Scientist: The target is an FMN-binding domain-containing protein from a Bdellovibrionales bacterium, possibly just one domain of it: MRQMKVALITLMFCLCIENSSAVEFEKMGQAIAKTLGTTKAFKGTVEVQGEAATVYYSKDGSGQPKKIAIVQKGIYEPNCSHTWVVGLDAKSVKVEGIRVVEMSCPHAFPTKKSSFLSQYVGRGPASVKKLSGEVHTVAKATGSSELTTTAVTKAILAAKQFAKGF

The starting design is a 66-residue minibinder: QEEEIIRLEMLRRLIEELEKLRNRVMNEEEVRISDNGIKSRSKDTAEREAYVREIRRLERRIRRLL

Computed backbone of the complex, before any changes:
């Protein structure tokens, strides 16, 4: 009885500690390189809605952009941080995948599941106004789900702006 | 005439493409991605030489249309 009660208290304490620290699921460089399919890449900048956005990209054999990787960050208040790498096809400007680099809140972890993230695959500029209405949020993680939609929307707009200038 | 309109439209497209290419040369950075971060690559002349050749090609085409 006493040892089991101590173990339960210790387990609860460990869970609280994990809730207060960020978890890195993948190194940022790994996420970008896997998204682009290469470690030899290019970096550019575009302006989206008055803010600078960094664009990482690979090139095809003709020197045209092939794949795009855009880092997005978001905070679900007060302190639930998120970092994503959004991958897009440079020609179609459609999302190919999303990699979650880190989250600081365990309740957000279900939003890294492929069942949720796959909803963004194939989305492009024509989808940005519809995304919030068509994406099914994760139960008990609605805030993080909505932040993911915001991050993907910003990434699509940055990729669109980048493709215009190339 | 119609021929002049075609010439001016081609000139406009070439100037636009030249501006895009010049902006790319100024703003594009070649990088090497590793687990620890992203490092600029210094002095990769092959990509710059390709851009310079295309810039010169566009400049020649524009000159011929002027």
């Amino acid at each position: 009885m006493r040892q089991m009660k101590v173990a339960l208290i210790t387990l609860m304490f460990c869970l609280c500690i994990e809730n207060s620290s960020a978890v890195e699921f993948e190194k940022m460089g790994q996420a970008i390189a896997k998204t682009l399919g290469t470690t030899k890449a290019f970096k550019g900048t575009v302006e989206v809605q008055g803010e600078a956005a960094t664009v990482y990209y690979s090139k095809d054999g003709s020197g045209q952009p092939k794949k795009i990787a855009i880092v997005q960050k978001g905070i679900y208040e007060p302190n639930c941080s998120h970092t994503w790498v959004v991958g897009l096809d440079a020609k179609s400007v459609k999302v190919e995948g999303i990699r979650v680099v880190e989250m600081s809140c365990p309740h957000a972890f279900p939003t890294k599941k492929s069942s949720f993230l796959s909803q963004y695959v194939g989305r492009g500029p024509a989808s940005v106004k519809k995304l919030s209405g068509e994406v099914h949020t994760v139960a008990k993680a609605t805030g993080s789900s909505e932040l993911t939609t915001t991050a993907v929307t910003k990434a699509i707009l940055a990729a669109k702006q980048f493709a215009k200038g190339f | 005439q119609e021929e002049e309109i075609i010439r001016l439209e081609m000139l406009r497209r070439l100037i636009e493409e030249l501006e895009k290419l010049r902006n790319r040369v100024m703003n594009e950075e070649e990088v090497r991605i590793s687990d620890n971060g992203i490092k600029s690559r210094s002095k990769d002349t092959a990509e710059r030489e390709a851009y310079v050749r295309e810039i010169r090609r566009l400049e020649r085409r524009i000159r011929r249309l002027l």

Where does it sit?

Colleague: Its first strand pairs with the target strand spanning K40 to T45. Nearby lie the target's Y56 and Y57, a helix carrying I32 and A33, and the chain's end at F166. All structures and binding outcomes here are computed, with nothing measured experimentally. Each step edits the best design so far, the template.

Scientist: Take E29Y+R32E+I33V. Binder E29 pairs with and rests against target K43, R32 touches target T39, and I33 nestles among target G29, I32, A33 and T39. Which way does binding move?

Colleague: Upward: predicted binding improves, and this becomes the template. Y29 keeps the backbone pairing, E32 only grazes target T39, and V33 retains isoleucine's contacts. Binder S34 gains a backbone hydrogen bond to target Q30, and binder I38 reaches target I32. The smaller valine may allow closer seating, though no edit is isolated.

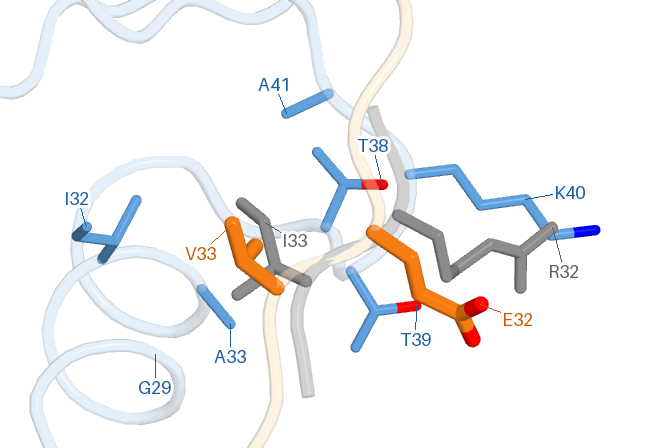
Binder edits I33V and R32E, with old side chains gray and new ones orange, near target I32, A33 and T39 in blue. Dashes in these pictures mark polar contacts in a single prediction; only those that persist from model to model count as bonds in the text.

Scientist: Consider M26K+N27A+R41L. Binder M26 has no lasting contact, N27 brushes target K43 and G44, and R41 sits near the similarly positive target K40. Better or worse than the template?

Colleague: Far worse, by prediction, so the template stays. The binder has no reliable placement. Removing a repulsion might be expected to help, and the old contacts don't explain the loss.

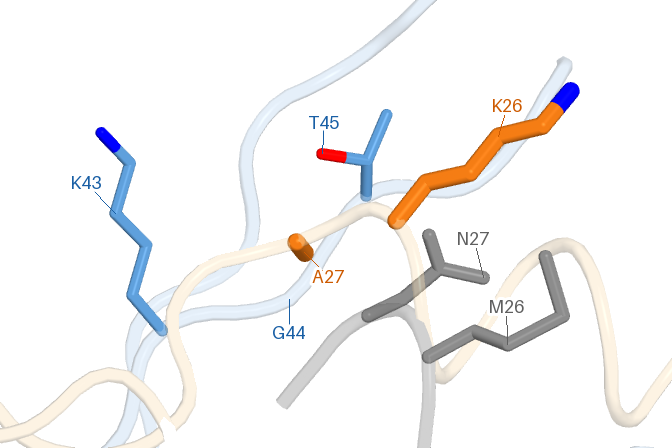
Binder edits N27A and M26K beside target K43, G44 and T45.

Scientist: In E28P+E47A+Y51F, binder E28 lies against target F42 and Y57, and all three old residues make salt bridges or hydrogen bonds with target K59. Will the binder engage more strongly?

Colleague: No, much less strongly in the prediction, with no dependable bound structure. Stripping these polar partners from target K59 may be costly, and proline could strain the binder's loop.

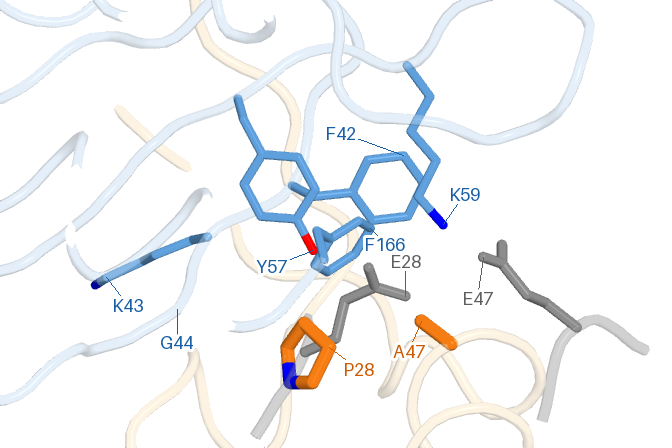
Binder edits E28P and E47A with target F42, Y57 and K59.

Scientist: With R24Y+V31I+R41A, binder R24 starts out hydrogen-bonded to target F166's backbone, V31 fits against target A41, F42 and K43, and R41 neighbours target K40. What is the direction of change?

Colleague: Steeply downward: modelled binding deteriorates, and the binder's position becomes uncertain. Losing arginine's hydrogen bond or crowding the paired strands with isoleucine could each contribute.

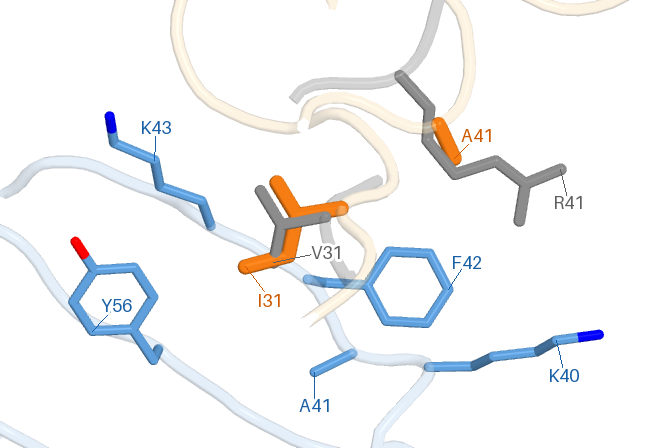
Binder edits V31I and R41A near target K40, A41, F42 and Y56.

Scientist: Now V33E+D35E+R41K+E47D. Binder V33 sits against target I32 and A33, D35 touches target K27, R41 is near target K40, and E47 forms a salt bridge with target K59. Is binding better or worse?

Colleague: It is predicted to be much worse, without a trustworthy complex. Three edits preserve charge, so I suspect V33E, which puts a carboxylate against a largely nonpolar patch.

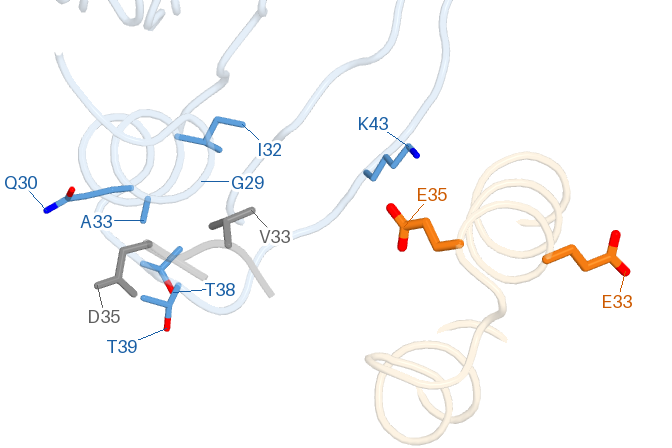
Binder edits V33E and D35E, laid onto the template's pose, near target Q30, I32 and A33.

Scientist: What about M26K+E28S+Y29E+E47D? Binder M26 lacks a steady partner, E28 contacts target F42, Y57 and K59, Y29 pairs with target K43, and E47 bridges to target K59. Is engagement stronger?

Colleague: Yes, stronger as modelled, and this is the new template. S28 makes only glancing contacts, K26 skims target T45, and E29 and D47 preserve the pairing and salt bridge. Binder N23 now hydrogen-bonds to target G165's backbone, while binder N27 meets target G44 and bonds to T45's backbone. A smaller loop residue may let the first helix settle in, but the four edits share the credit.

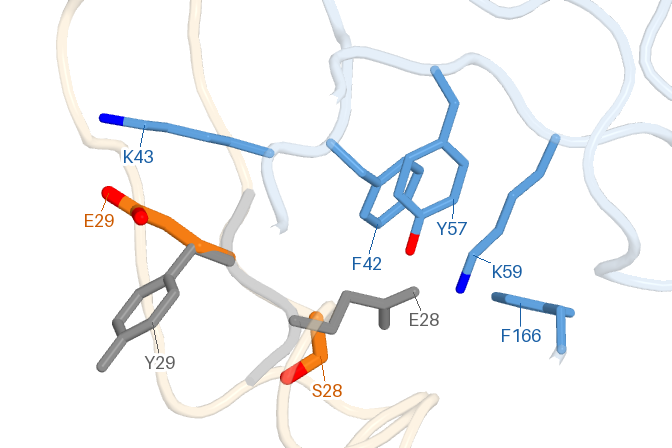
Binder edits E28S and Y29E with target F42, K43, Y57 and K59.

Scientist: Take I6E+N27A+R41L. Binder I6 has no regular contact, N27 touches target G44 and F162 and bonds to T45 and Y57, and R41 remains near target K40. Which way does binding go?

Colleague: Sharply downward in the prediction, with no clear docking. Alanine cannot make asparagine's side-chain hydrogen bond, but the other edits could matter as much or more.

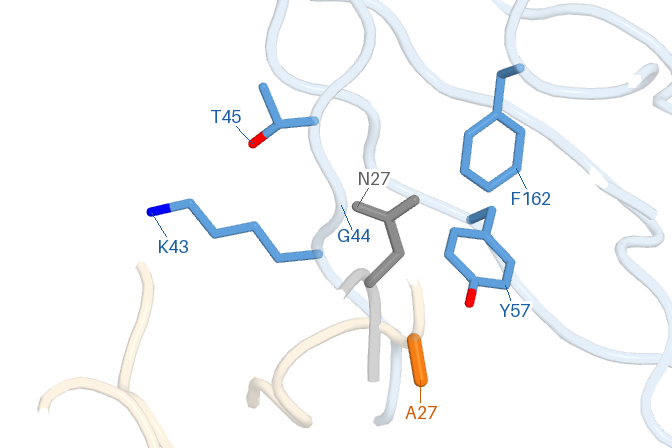
Binder edit N27A near target G44, T45, Y57 and F162.

Scientist: And I15L+N27A+A46P? Binder N27 has those same partners, while I15 and A46 have no persistent target contact. Better or worse?

Colleague: Worse, as computed. A27 touches target Y57 and keeps its backbone bond there, but the bond to target T45 disappears. Binder N23 also loses target G165, and binder K20 loses target F166. The helix probably loosens when nothing replaces those contacts.

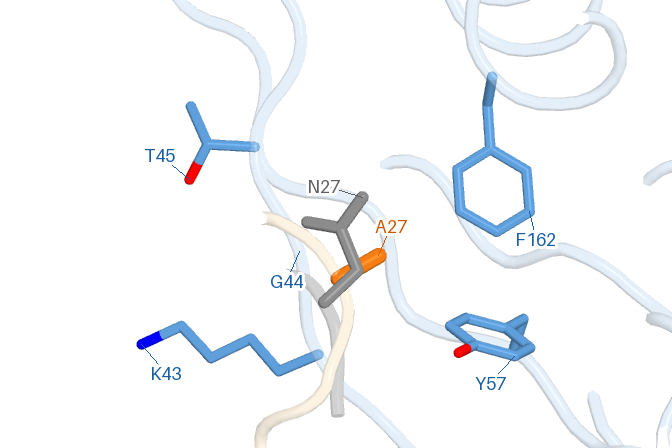
Binder edit N27A alongside target K43, T45 and Y57.

Scientist: In R24K+E29R+S34D, binder R24 leans on target F166, while E29 and S34 make backbone bonds to target K43 and Q30, respectively. Will it hold more strongly?

Colleague: No, it is expected to hold far less strongly, and no convincing placement emerges. Arginine beside target K43 could introduce repulsion, although its effect can't be separated from the others.

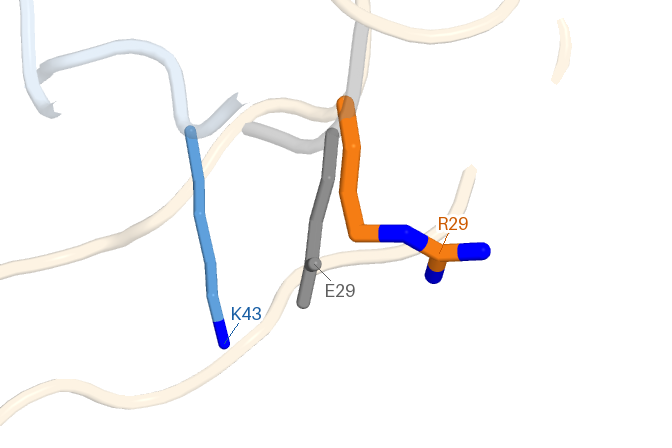
Binder edit E29R beside target K43.

Scientist: Consider K20R+V33E+D35N. Binder K20 rests on target G165 and F166, V33 covers the patch around target I32, and D35 touches target Q30. Up or down?

Colleague: Down: predicted binding deteriorates greatly, leaving the bound arrangement unresolved. Burying a charge at binder position 33 is again a plausible cause.

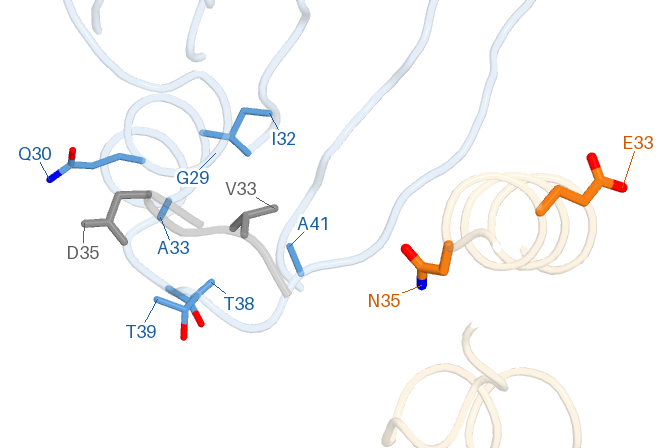
Binder edits V33E and D35N, overlaid on the template's pose, with target Q30, I32 and T39.

Scientist: Then V33S+R41H+D47N. Binder V33 occupies that patch, R41 is near target K40, and D47 pairs with the charge on target K59. Does this leave binding better or worse?

Colleague: Far worse in the prediction, with no secure fit. Serine offers less nonpolar surface and asparagine cannot keep the salt bridge, so either may hurt.

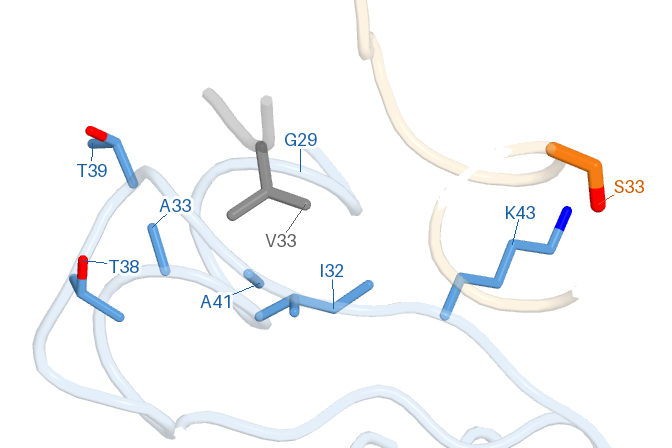
Binder edit V33S, placed on the template's pose, near target G29, I32 and A33.

Scientist: For N27F+E32Y+R41Q, binder N27 contacts target G44, T45, Y57 and F162, E32 touches target T39, and R41 neighbours target K40. Will engagement strengthen?

Colleague: No, computed binding is much weaker. F27 reaches target G44, V46, Y57, F162 and F166, Y32 stays on target T39, and Q41 has no stable partner. The bond to target T45 goes, as does binder K20's contact with target G165. The ring may be too bulky, but the contacts hardly explain so large a drop.

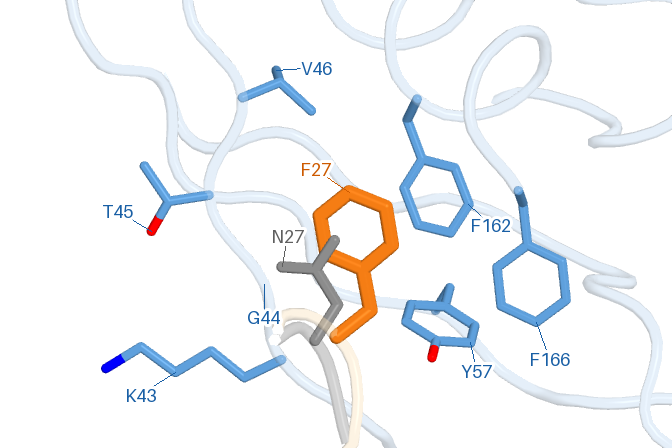
Binder edit N27F among target V46, Y57, F162 and F166.

Scientist: Take N23I+N27A+A46P. Binder N23 bonds to target G165's backbone, N27 contacts target G44, T45, Y57 and F162, and A46 has no steady partner. Which direction?

Colleague: Upward: modelled binding improves, making this the template. I23 lies against target F162, K164 and G165, and A27 against target Y57 and F162. Binder R24 and K26 gain bonds to the backbones of target G165 and T45, though binder K20 leaves target F166 and binder D35 leaves target Q30. The earlier step with I15L in place of N23I does worse, suggesting that isoleucine's nonpolar packing makes the difference.

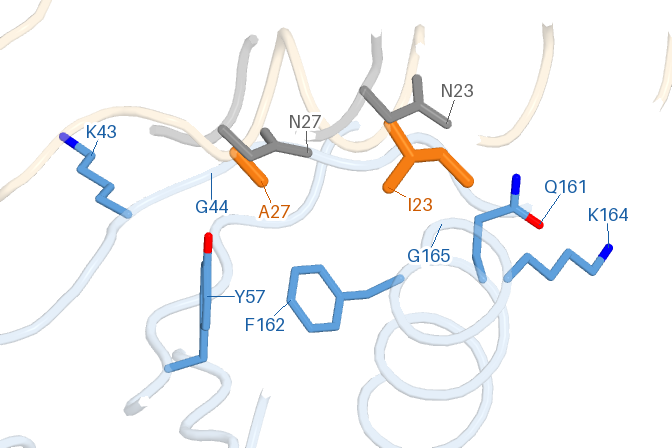
Binder edits N27A and N23I with target Y57, F162, K164 and G165.

Scientist: Now I23L+K26Y+A27R+E30V. Binder I23 and A27 share target F162, K26 pairs with target T45, and E30 lies on target F42. Better or worse?

Colleague: Much worse, by prediction, and the binder cannot be placed reliably. A long, charged arginine probably suits alanine's aromatic surroundings poorly, though three other residues change too.

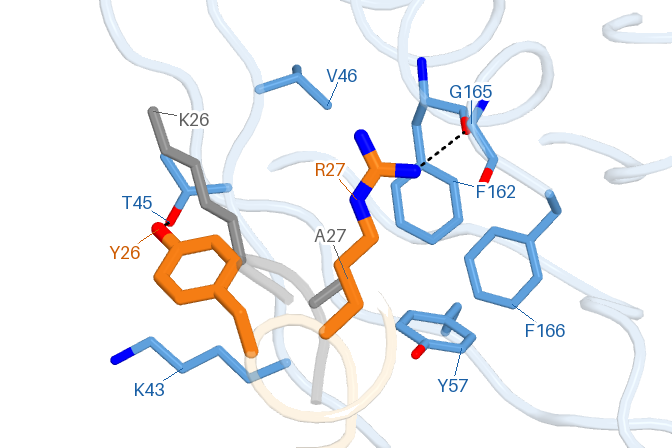
Binder edits A27R and K26Y near target T45, Y57 and F162.

Scientist: In V31D+V33I+I38L, binder V31 touches target A41, F42, K43 and Y56, V33 sits by target I32 and A33, and I38 spans target I32 and Y56. Will it engage more strongly?

Colleague: No, far less strongly as modelled, with no well-defined complex. Isoleucine at position 33 docks in the starting design, so V31D is a likelier culprit: aspartate brings charge to a packed surface and favors strands less than valine.

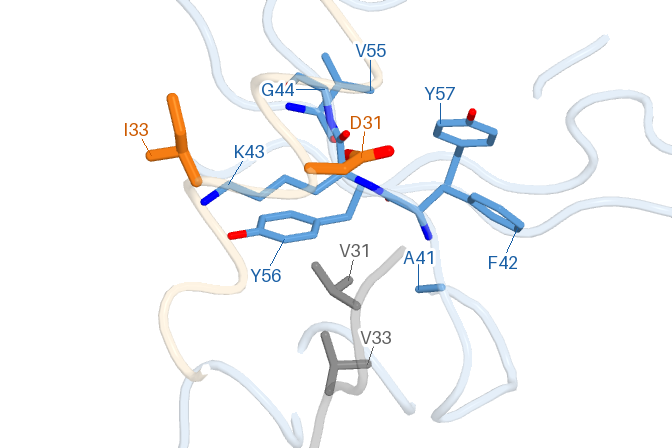
Binder edits V33I and V31D, laid onto the template's pose, with target A41, F42 and Y56.

Scientist: Consider K20S+R24L+D35Y+I38L. Binder K20 touches target G165, R24 holds target G165 and F166, D35 meets target K27, and I38 rests on target I32 and Y56. Which way does binding move?

Colleague: Downward: predicted binding deteriorates severely, and no credible placement remains. Shorter side chains at binder positions 20 and 24 may release the target's tail, though the other edits could contribute.

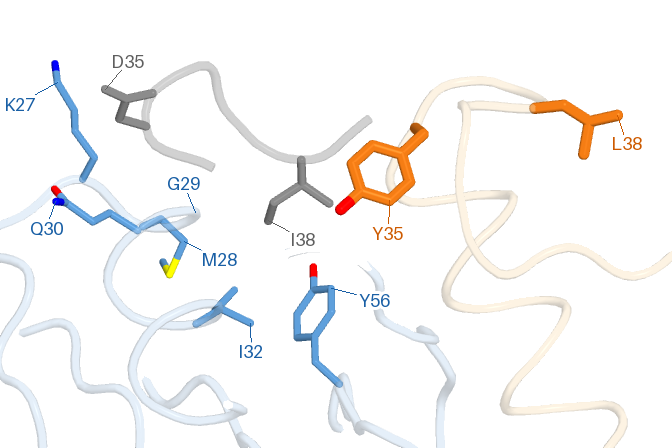
Binder edits I38L and D35Y, overlaid on the template's pose, near target K27, I32 and Y56.

Scientist: Which design is best overall?

Colleague: The one carrying N23I+M26K+N27A+E28S+R32E+I33V+A46P+E47D, with position 29 back to glutamate. Its predicted binding is far better than the start's, and its interface is modelled with confidence: QEEEIIRLEMLRRLIEELEKLRIRVKASEEVEVSDNGIKSRSKDTPDREAYVREIRRLERRIRRLL

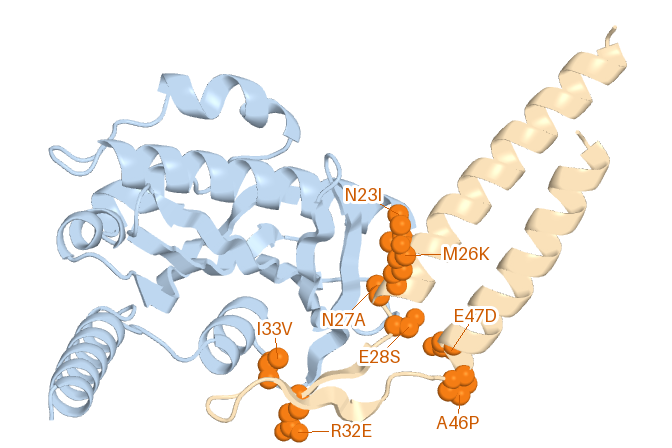
The final complex, with the target pale blue, the binder pale orange and side chains that differ from the start as orange spheres.

Scientist: What does this target want from a binder?

Colleague: The predictions favor backbone pairing, with binder K26, E29, V31, V33 and S34 bonding to target T45, K43, A41, T39 and Q30, respectively. They favor nonpolar, beta-branched side chains at binder positions 31, 33 and 38, covering the surface around target I32, A41 and Y56. On the binder's helix, they favor hydrophobic I23 with small A27 against target F162, and R24 reaching target G165 and F166.

They disfavor charged or polar replacements for binder V31 and V33, and bulky residues at position 27. Every step replacing binder R24 or R41 also fares far worse, although R41's contacts don't show why. Since edits always come in groups, these preferences are inferences, but keeping both arginines is the cautious choice.